Designing an antibody Fv against a LuxR-type helix-turn-helix domain

A lone tyrosine sits on a helix, flanked by lysine and arginine side chains, in this target, an HTH luxR-type domain-containing protein from the Terrabacteria group. Every structure and binding outcome here is a prediction from modeling, not a measurement.

Target: MLLAALESNSAQARRPPPEPLSPQEQRVMRLLVAGRSNAEIAGELVVSPNTVKTHVKNIYRKLAVATRDELRTAVRELNLR

Starting antibody: VH: QVQLQQSDAELVKPGASVKISCKASGYTFRRKSMHWVKQKPEQGLEWIGYIILRNGITKYNEKFKGKATLTADKSSSTAYMQLNSLTSEDSAVYFCKMSAGLYWGQGTTLTVSS VL: DIVMTQSQKFMSTSLGNRVSVTCKASQNVDDDFAWFQQKPGQSPKTLIYSADTRASGVPDRFTGSGSGTDFTLTINNVQSEDLAEYFCQQLNRSPRTFGGGTKLEIK

Predicted complex (target, then binder):
Amino acid sequence: MLLAALESNSAQARRPPPEPLSPQEQRVMRLLVAGRSNAEIAGELVVSPNTVKTHVKNIYRKLAVATRDELRTAVRELNLR
Amino acid sequence: QVQLQQSDAELVKPGASVKISCKASGYTFRRKSMHWVKQKPEQGLEWIGYIILRNGITKYNEKFKGKATLTADKSSSTAYMQLNSLTSEDSAVYFCKMSAGLYWGQGTTLTVSS
Amino acid sequence: DIVMTQSQKFMSTSLGNRVSVTCKASQNVDDDFAWFQQKPGQSPKTLIYSADTRASGVPDRFTGSGSGTDFTLTINNVQSEDLAEYFCQQLNRSPRTFGGGTKLEIK
């Protein structure tokens, strides 16, 4: 499981559970953590650069991070290797 | 909306330490990082580092290792930056900001003067 | 360190015009790039993140473009409240360096 989830209830004591990464998002995430550029990821997965950009934005949103360094930290914290 | 409230301006002597706070209010995402930025008068912005509020994991600009120490109190949603061994070069406005860059604190002016 | 260069330190324009602020990274930063606005006496405000994504509440007349090393912030239909300094930042790798800023003056 990629993330521990917390239930959300009307913004009281709970947070919404994290949305899980799709299989393609998991592949992109691993390549991001490995230090590949968006262009390298697009080439490796045989998708457009815009498709990679969309996946990166979704990964960042789902893991509540905004940068590659934060992603690497989150992946290590959550044992997502 | 998320709001970031920083502690008041500080006037301190060289060699002292100071601890600047940044309290987040409103809805916050669990894995968001709190970043700290230095702005000297008539100069640009320098990134100091971040702390992830949930777990306390930090990353520092090498230039600020040993100068800055970032901590957080999850229960109060407050991040702290301690600056040590202050010199006149540390005089600046210090900002906190949330990751994704939507929210900046109002700034804390630090003046190091003898 | 990745050097972020804003070659235009000052720019002047008139109300209603289009202006473009440029920023060049010394190395590829993909889309890990943001634009900030700082009005006189205020803290910075994020305009654009991920190179081209407008932050919530930012008017449509602000657009970001570019990827890799060359980035542009375009302000269409410049308004008096756009009097500010504009900074770029790369967020691809540590340290997360800023450009030197571009001050927009409105005649």

Numbering is sequential along each chain. Residues marked heavy-chain or light-chain belong to the antibody, and all others to the target. The starting design has no reliably modeled binding position.

1. What heavy-chain I57L with light-chain D30E and S50T does is reduce predicted binding. All are conservative edits, and neither design settles convincingly on the target, so contacts cannot explain the decline. The starting design stays.

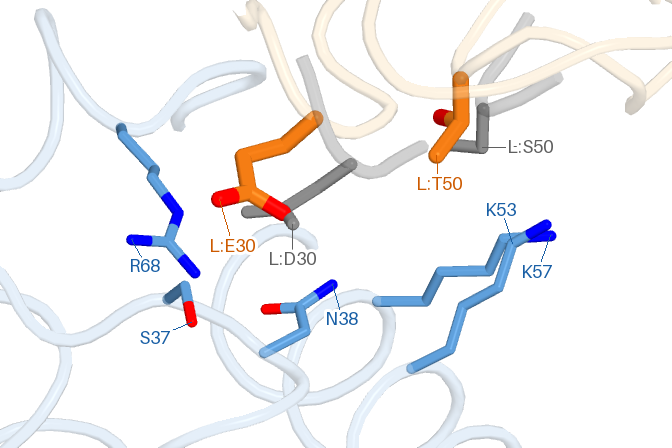
Light-chain D30E and S50T with Ser37, Asn38, Lys53, Lys57 and Arg68, showing old side chains in gray, new ones in orange and target residues in blue. Only one of the repeated predictions is pictured each time, with dashes for its possible hydrogen bonds; the text counts only contacts that most of the models share.

2. As a result of heavy-chain R31V, predicted affinity is neither gained nor lost. Trading a long cation for a small hydrophobic side chain leaves the placement just as uncertain, and the edit is dropped.

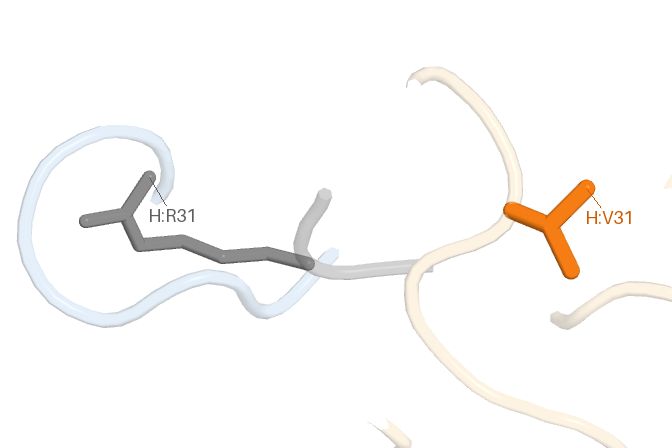
Heavy-chain R31V, with the old binder laid onto the new pose and no target residue near enough to draw.

3. The thing to know about heavy-chain I52M and N55S with light-chain R96Y is that they greatly strengthen the predicted interaction. A definite pose emerges. Heavy-chain Met52 rests against Glu70 and Thr73, and heavy-chain Ser55 hydrogen-bonds to Glu77. Light-chain Tyr96 lies against Thr67 and Asp69, hydrogen-bonding to the latter. Neutral hydroxyl groups appear to suit this acidic helix, though no edit can be credited alone. All three are carried forward.

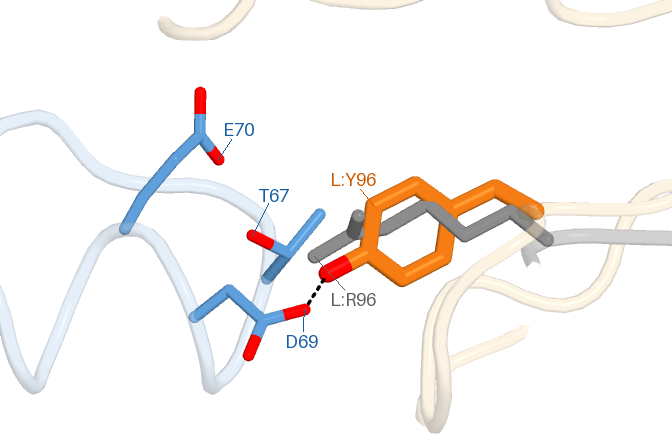
Light-chain R96Y with Thr67, Asp69 and Glu70.

4. The predicted effect of heavy-chain K32H is favorable for binding. Lysine and histidine both merely graze Ala64, so direct contact does not explain the gain. Elsewhere, heavy-chain Arg31 gains a salt bridge to Glu7, while light-chain Asp52 loses one to Lys57. The edit is kept.

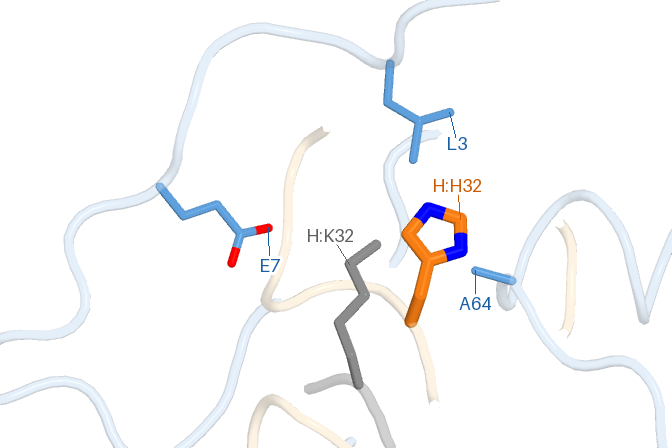
Heavy-chain K32H with Leu3, Glu7 and Ala64.

5. The candidate with heavy-chain L102H and light-chain S50D and Y96Q is predicted to be a far weaker binder than the best design so far. Light-chain Gln96 only brushes Asp69, losing the tyrosine's hydrogen bond and its packing against Thr67. Light-chain Asp50 scarcely reaches Lys57, which the serine lay against, despite their opposite charges. Heavy-chain position 102 makes no lasting contact either way. The pose shifts, plausibly in part for want of the ring, and the edits are discarded.

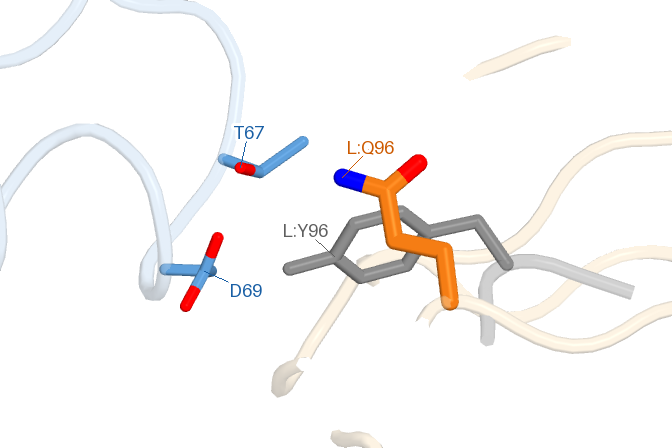
Light-chain Y96Q with Thr67 and Asp69.

6. Heavy-chain R30E with light-chain D30G and S94H leaves the predicted hold on the target much looser. Light-chain Asp30 had nestled against Ser37 and Asn38, hydrogen-bonded to the Asn38 backbone and formed a salt bridge with Arg68. Glycine, lacking a side chain, only skims Ser37. Heavy-chain Glu30 loses the arginine's faint contact with Glu7 and Asn9. Light-chain His94 gains a hydrogen bond to Asp69, but the pose moves and heavy-chain bonds to Glu7, Glu70 and Glu77 break. Nothing is kept.

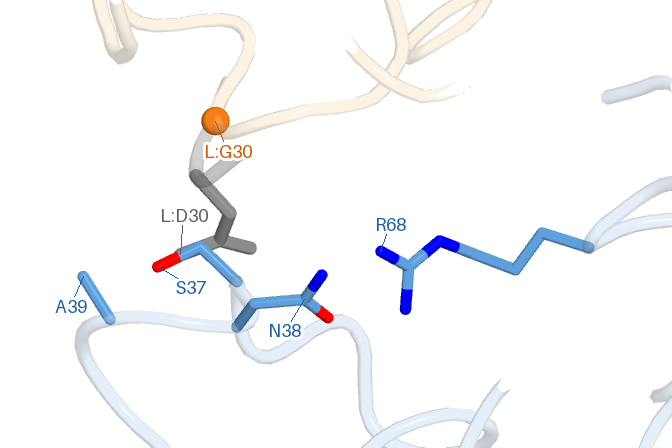
Light-chain D30G with Ser37, Asn38, Ala39 and Arg68.

7. What heavy-chain S99V and A100R with light-chain A51S do is boost predicted binding. Heavy-chain Ala100 touched only Ala64, whereas the long arginine stretches along Tyr60, Arg61, Val65 and Ala66. It seems to serve as a packing surface, since it forms no salt bridge. Light-chain Ser51 turns a glancing contact with Lys53 into a hydrogen bond, and light-chain Tyr96 adds one to Thr67. These gains apparently outweigh the loss of the heavy-chain Ser99 hydrogen bond to Glu70 and of heavy-chain salt bridges to Glu7 and Asp69. This candidate becomes the best design so far.

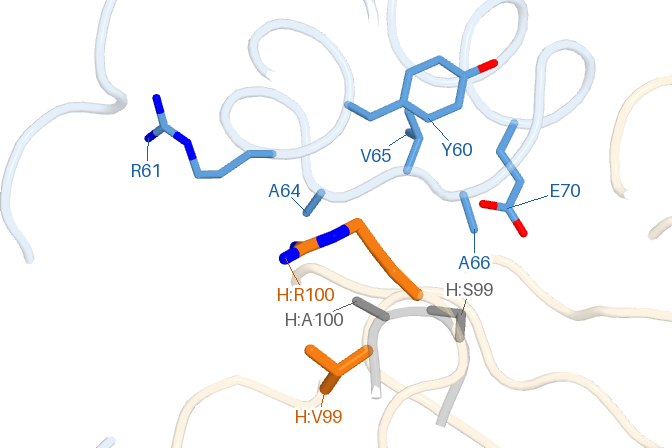
Heavy-chain A100R and S99V with Tyr60, Arg61, Ala64, Val65, Ala66 and Glu70.

8. As a result of light-chain Y96D, much predicted affinity is lost. The tyrosine's packing and hydrogen bonds at Thr67 and Asp69 vanish, and the pose shifts. Aspartate is probably too short, and it would bring negative charge toward Asp69. This single edit shows that the position matters, and the tyrosine stays.

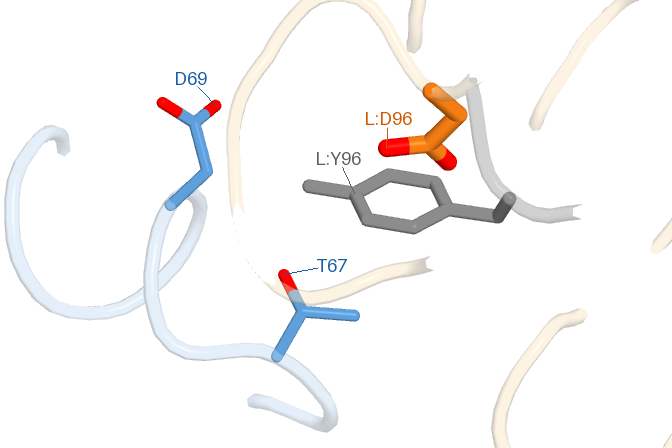
Light-chain Y96D with Thr67 and Asp69.

9. Heavy-chain R31Y and K59Y with light-chain D30L weaken the predicted interaction. Heavy-chain Arg31 had hydrogen-bonded to the Lys62 backbone and leaned on Ala64, but the tyrosine meets Pro16 instead. Heavy-chain Tyr59 exchanges the lysine's contact with Asp69 for a hydrogen bond to Thr73. Light-chain Leu30 can reproduce neither the aspartate's salt bridge nor its hydrogen bond. The pose changes, and the candidate is set aside.

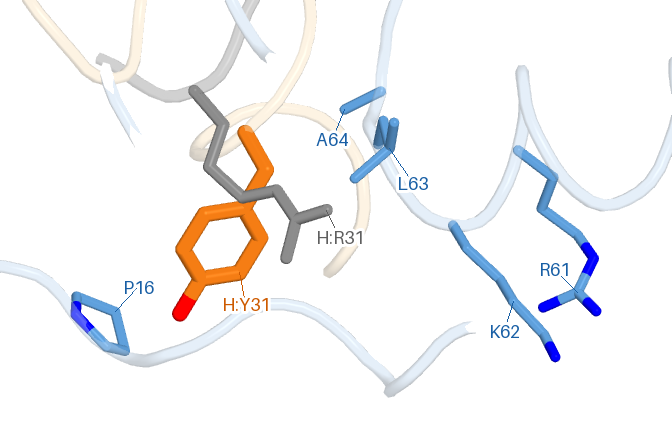
Heavy-chain R31Y with Pro16, Arg61, Lys62, Leu63 and Ala64.

10. The predicted effect of heavy-chain Y27R, T28L and I57T is neutral for binding. The first two positions stay clear of the target. Heavy-chain Thr57 keeps the isoleucine's contact with Thr73 and adds a hydrogen bond to Glu77, while heavy-chain Arg100 slips off Val65. These changes may cancel, and none of the edits is retained.

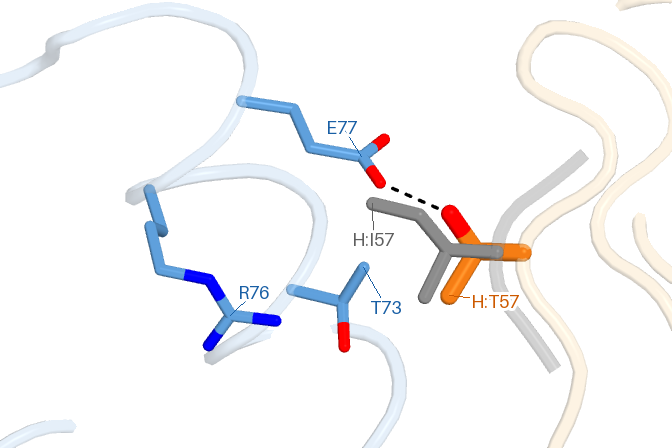
Heavy-chain I57T with Thr73, Arg76 and Glu77.

11. The candidate with heavy-chain G26S and R100K and light-chain D32E is a much weaker predicted binder than the best design so far. Heavy-chain Lys100 keeps Tyr60 and Ala66 but loses Arg61 and Val65, suggesting that arginine's broad, flat tip offers more than charge. Light-chain Glu32 preserves the salt bridge to Arg68 and adds a hydrogen bond to Tyr60. Heavy-chain position 26 has no steady contact, though replacing glycine could strain its loop. The cause is not isolated, and all three edits are dropped.

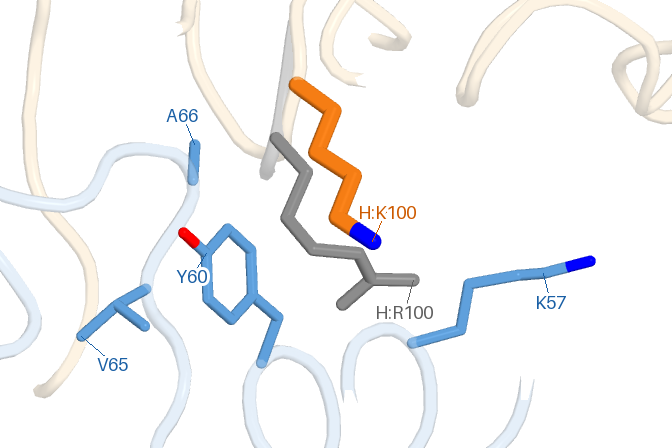
Heavy-chain R100K with Lys57, Tyr60, Val65 and Ala66, the old binder laid onto the new pose.

12. Light-chain D30T leaves the predicted hold looser. Threonine still meets Ser37, but it loses Asn38 and offers Arg68 a hydrogen bond in place of a salt bridge. The pose shifts, and heavy-chain Ser55 lets go of Glu77. Together with the glycine and leucine candidates, this suggests that the spot suits a short, acidic side chain. The longer glutamate was tried only before a reliable pose existed. Aspartate stays.

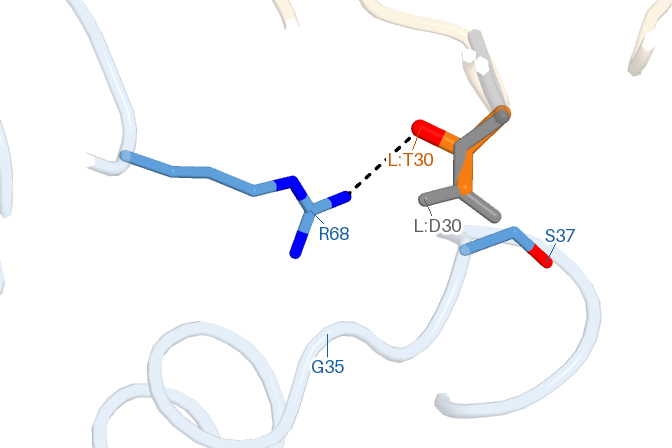
Light-chain D30T with Gly35, Ser37 and Arg68, the old binder laid onto the new pose.

13. What heavy-chain T28N does is leave predicted binding about as it was. Neither small polar side chain engages the target. Light-chain Tyr96 loses its hydrogen bond to Thr67 at no evident cost, so that bond may be dispensable. The edit is not adopted.

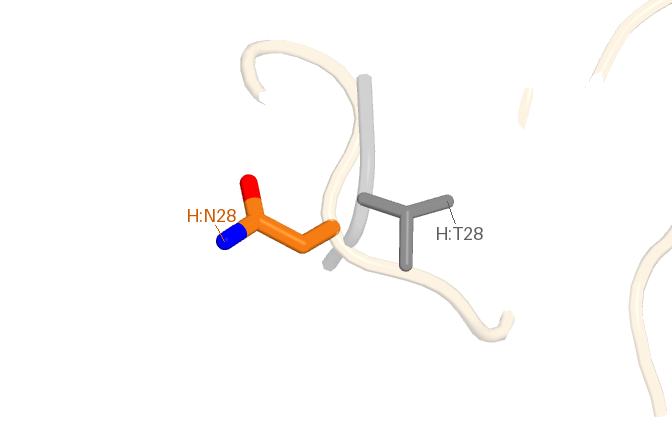
Heavy-chain T28N, with no target residue near enough to draw.

14. As a result of heavy-chain Y27T, Y50W and R54D, predicted affinity is essentially unchanged. Heavy-chain Trp50 covers Asp69 and Glu70 as the tyrosine did, and its larger ring also reaches Thr73. Heavy-chain Asp54 removes a like-charge encounter with Arg15 but forms no salt bridge, and heavy-chain position 27 remains out of contact. Losses elsewhere, including heavy-chain Arg100 leaving Ala66, may offset any benefit. The best design so far stands.

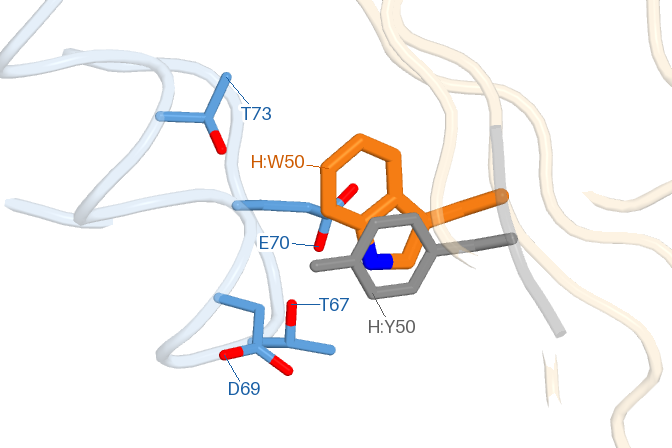
Heavy-chain Y50W with Thr67, Asp69, Glu70 and Thr73.

15. Heavy-chain S55Y and R100Y with light-chain S94A sharply weaken the predicted interaction. Heavy-chain Tyr55 gives up the serine's bond to Glu77, reaching instead to Ala74, Leu78 and the Leu63 backbone. Heavy-chain Tyr100 retains only a trace of contact with Ala66, while light-chain position 94 grazes Asp69 as before. The pose shifts and light-chain Ser50 leaves Lys53 and Lys57. The stiff rings may fit poorly here, and the edits are discarded.

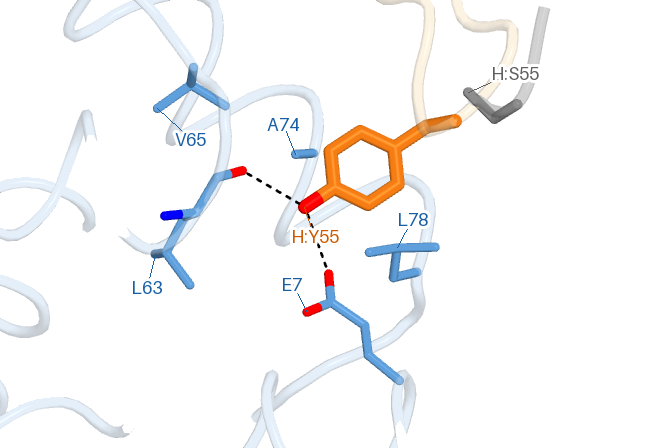
Heavy-chain S55Y with Glu7, Leu63, Val65, Ala74 and Leu78, the old binder laid onto the new pose.

The best design overall is candidate 7, predicted to bind far better than the start, with a confidently modeled interface. It carries heavy-chain K32H, I52M, N55S, S99V and A100R, and light-chain A51S and R96Y.

Final antibody: VH: QVQLQQSDAELVKPGASVKISCKASGYTFRRHSMHWVKQKPEQGLEWIGYIMLRSGITKYNEKFKGKATLTADKSSSTAYMQLNSLTSEDSAVYFCKMVRGLYWGQGTTLTVSS VL: DIVMTQSQKFMSTSLGNRVSVTCKASQNVDDDFAWFQQKPGQSPKTLIYSSDTRASGVPDRFTGSGSGTDFTLTINNVQSEDLAEYFCQQLNRSPYTFGGGTKLEIK

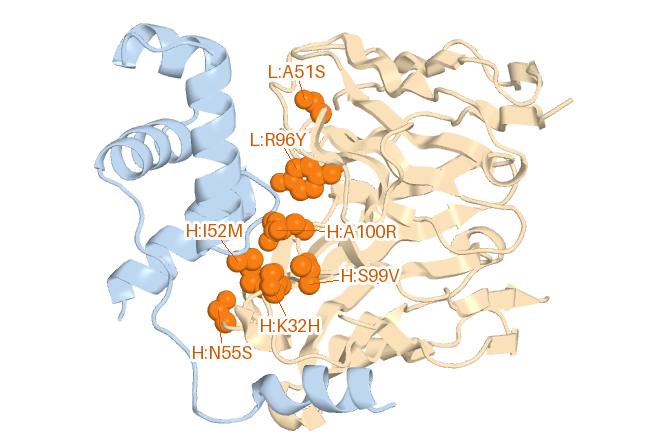
The final complex, with the target in pale blue, the binder in pale orange and side chains that differ from the start as orange spheres.

The predictions favor a binder that meets three neighboring surfaces. At Thr67 and the acidic helix beyond it, they favor tyrosine at light-chain 96, supported by polar heavy-chain Ser33 and His35 at Glu70, heavy-chain Met52 against Thr73 and a small hydroxyl at heavy-chain 55 for Glu77. From Tyr60 to Ala66, they favor long, broad packing from heavy-chain Arg100, with histidine rather than lysine at heavy-chain 32. At the basic residues, they favor light-chain Asp30 and Asp32 for Arg68, light-chain Asp31 and Asp52 for Lys53, and small light-chain hydroxyls beside Lys53 and Lys57.

The clearest things to avoid, each tested alone, are aspartate at light-chain 96 and threonine at light-chain 30. Lysine or tyrosine at heavy-chain 100 and tyrosine at heavy-chain 55 also look unfavorable, though they appear only alongside other edits. Changes at heavy-chain 27 and 28, away from the interface, bring no predicted gain.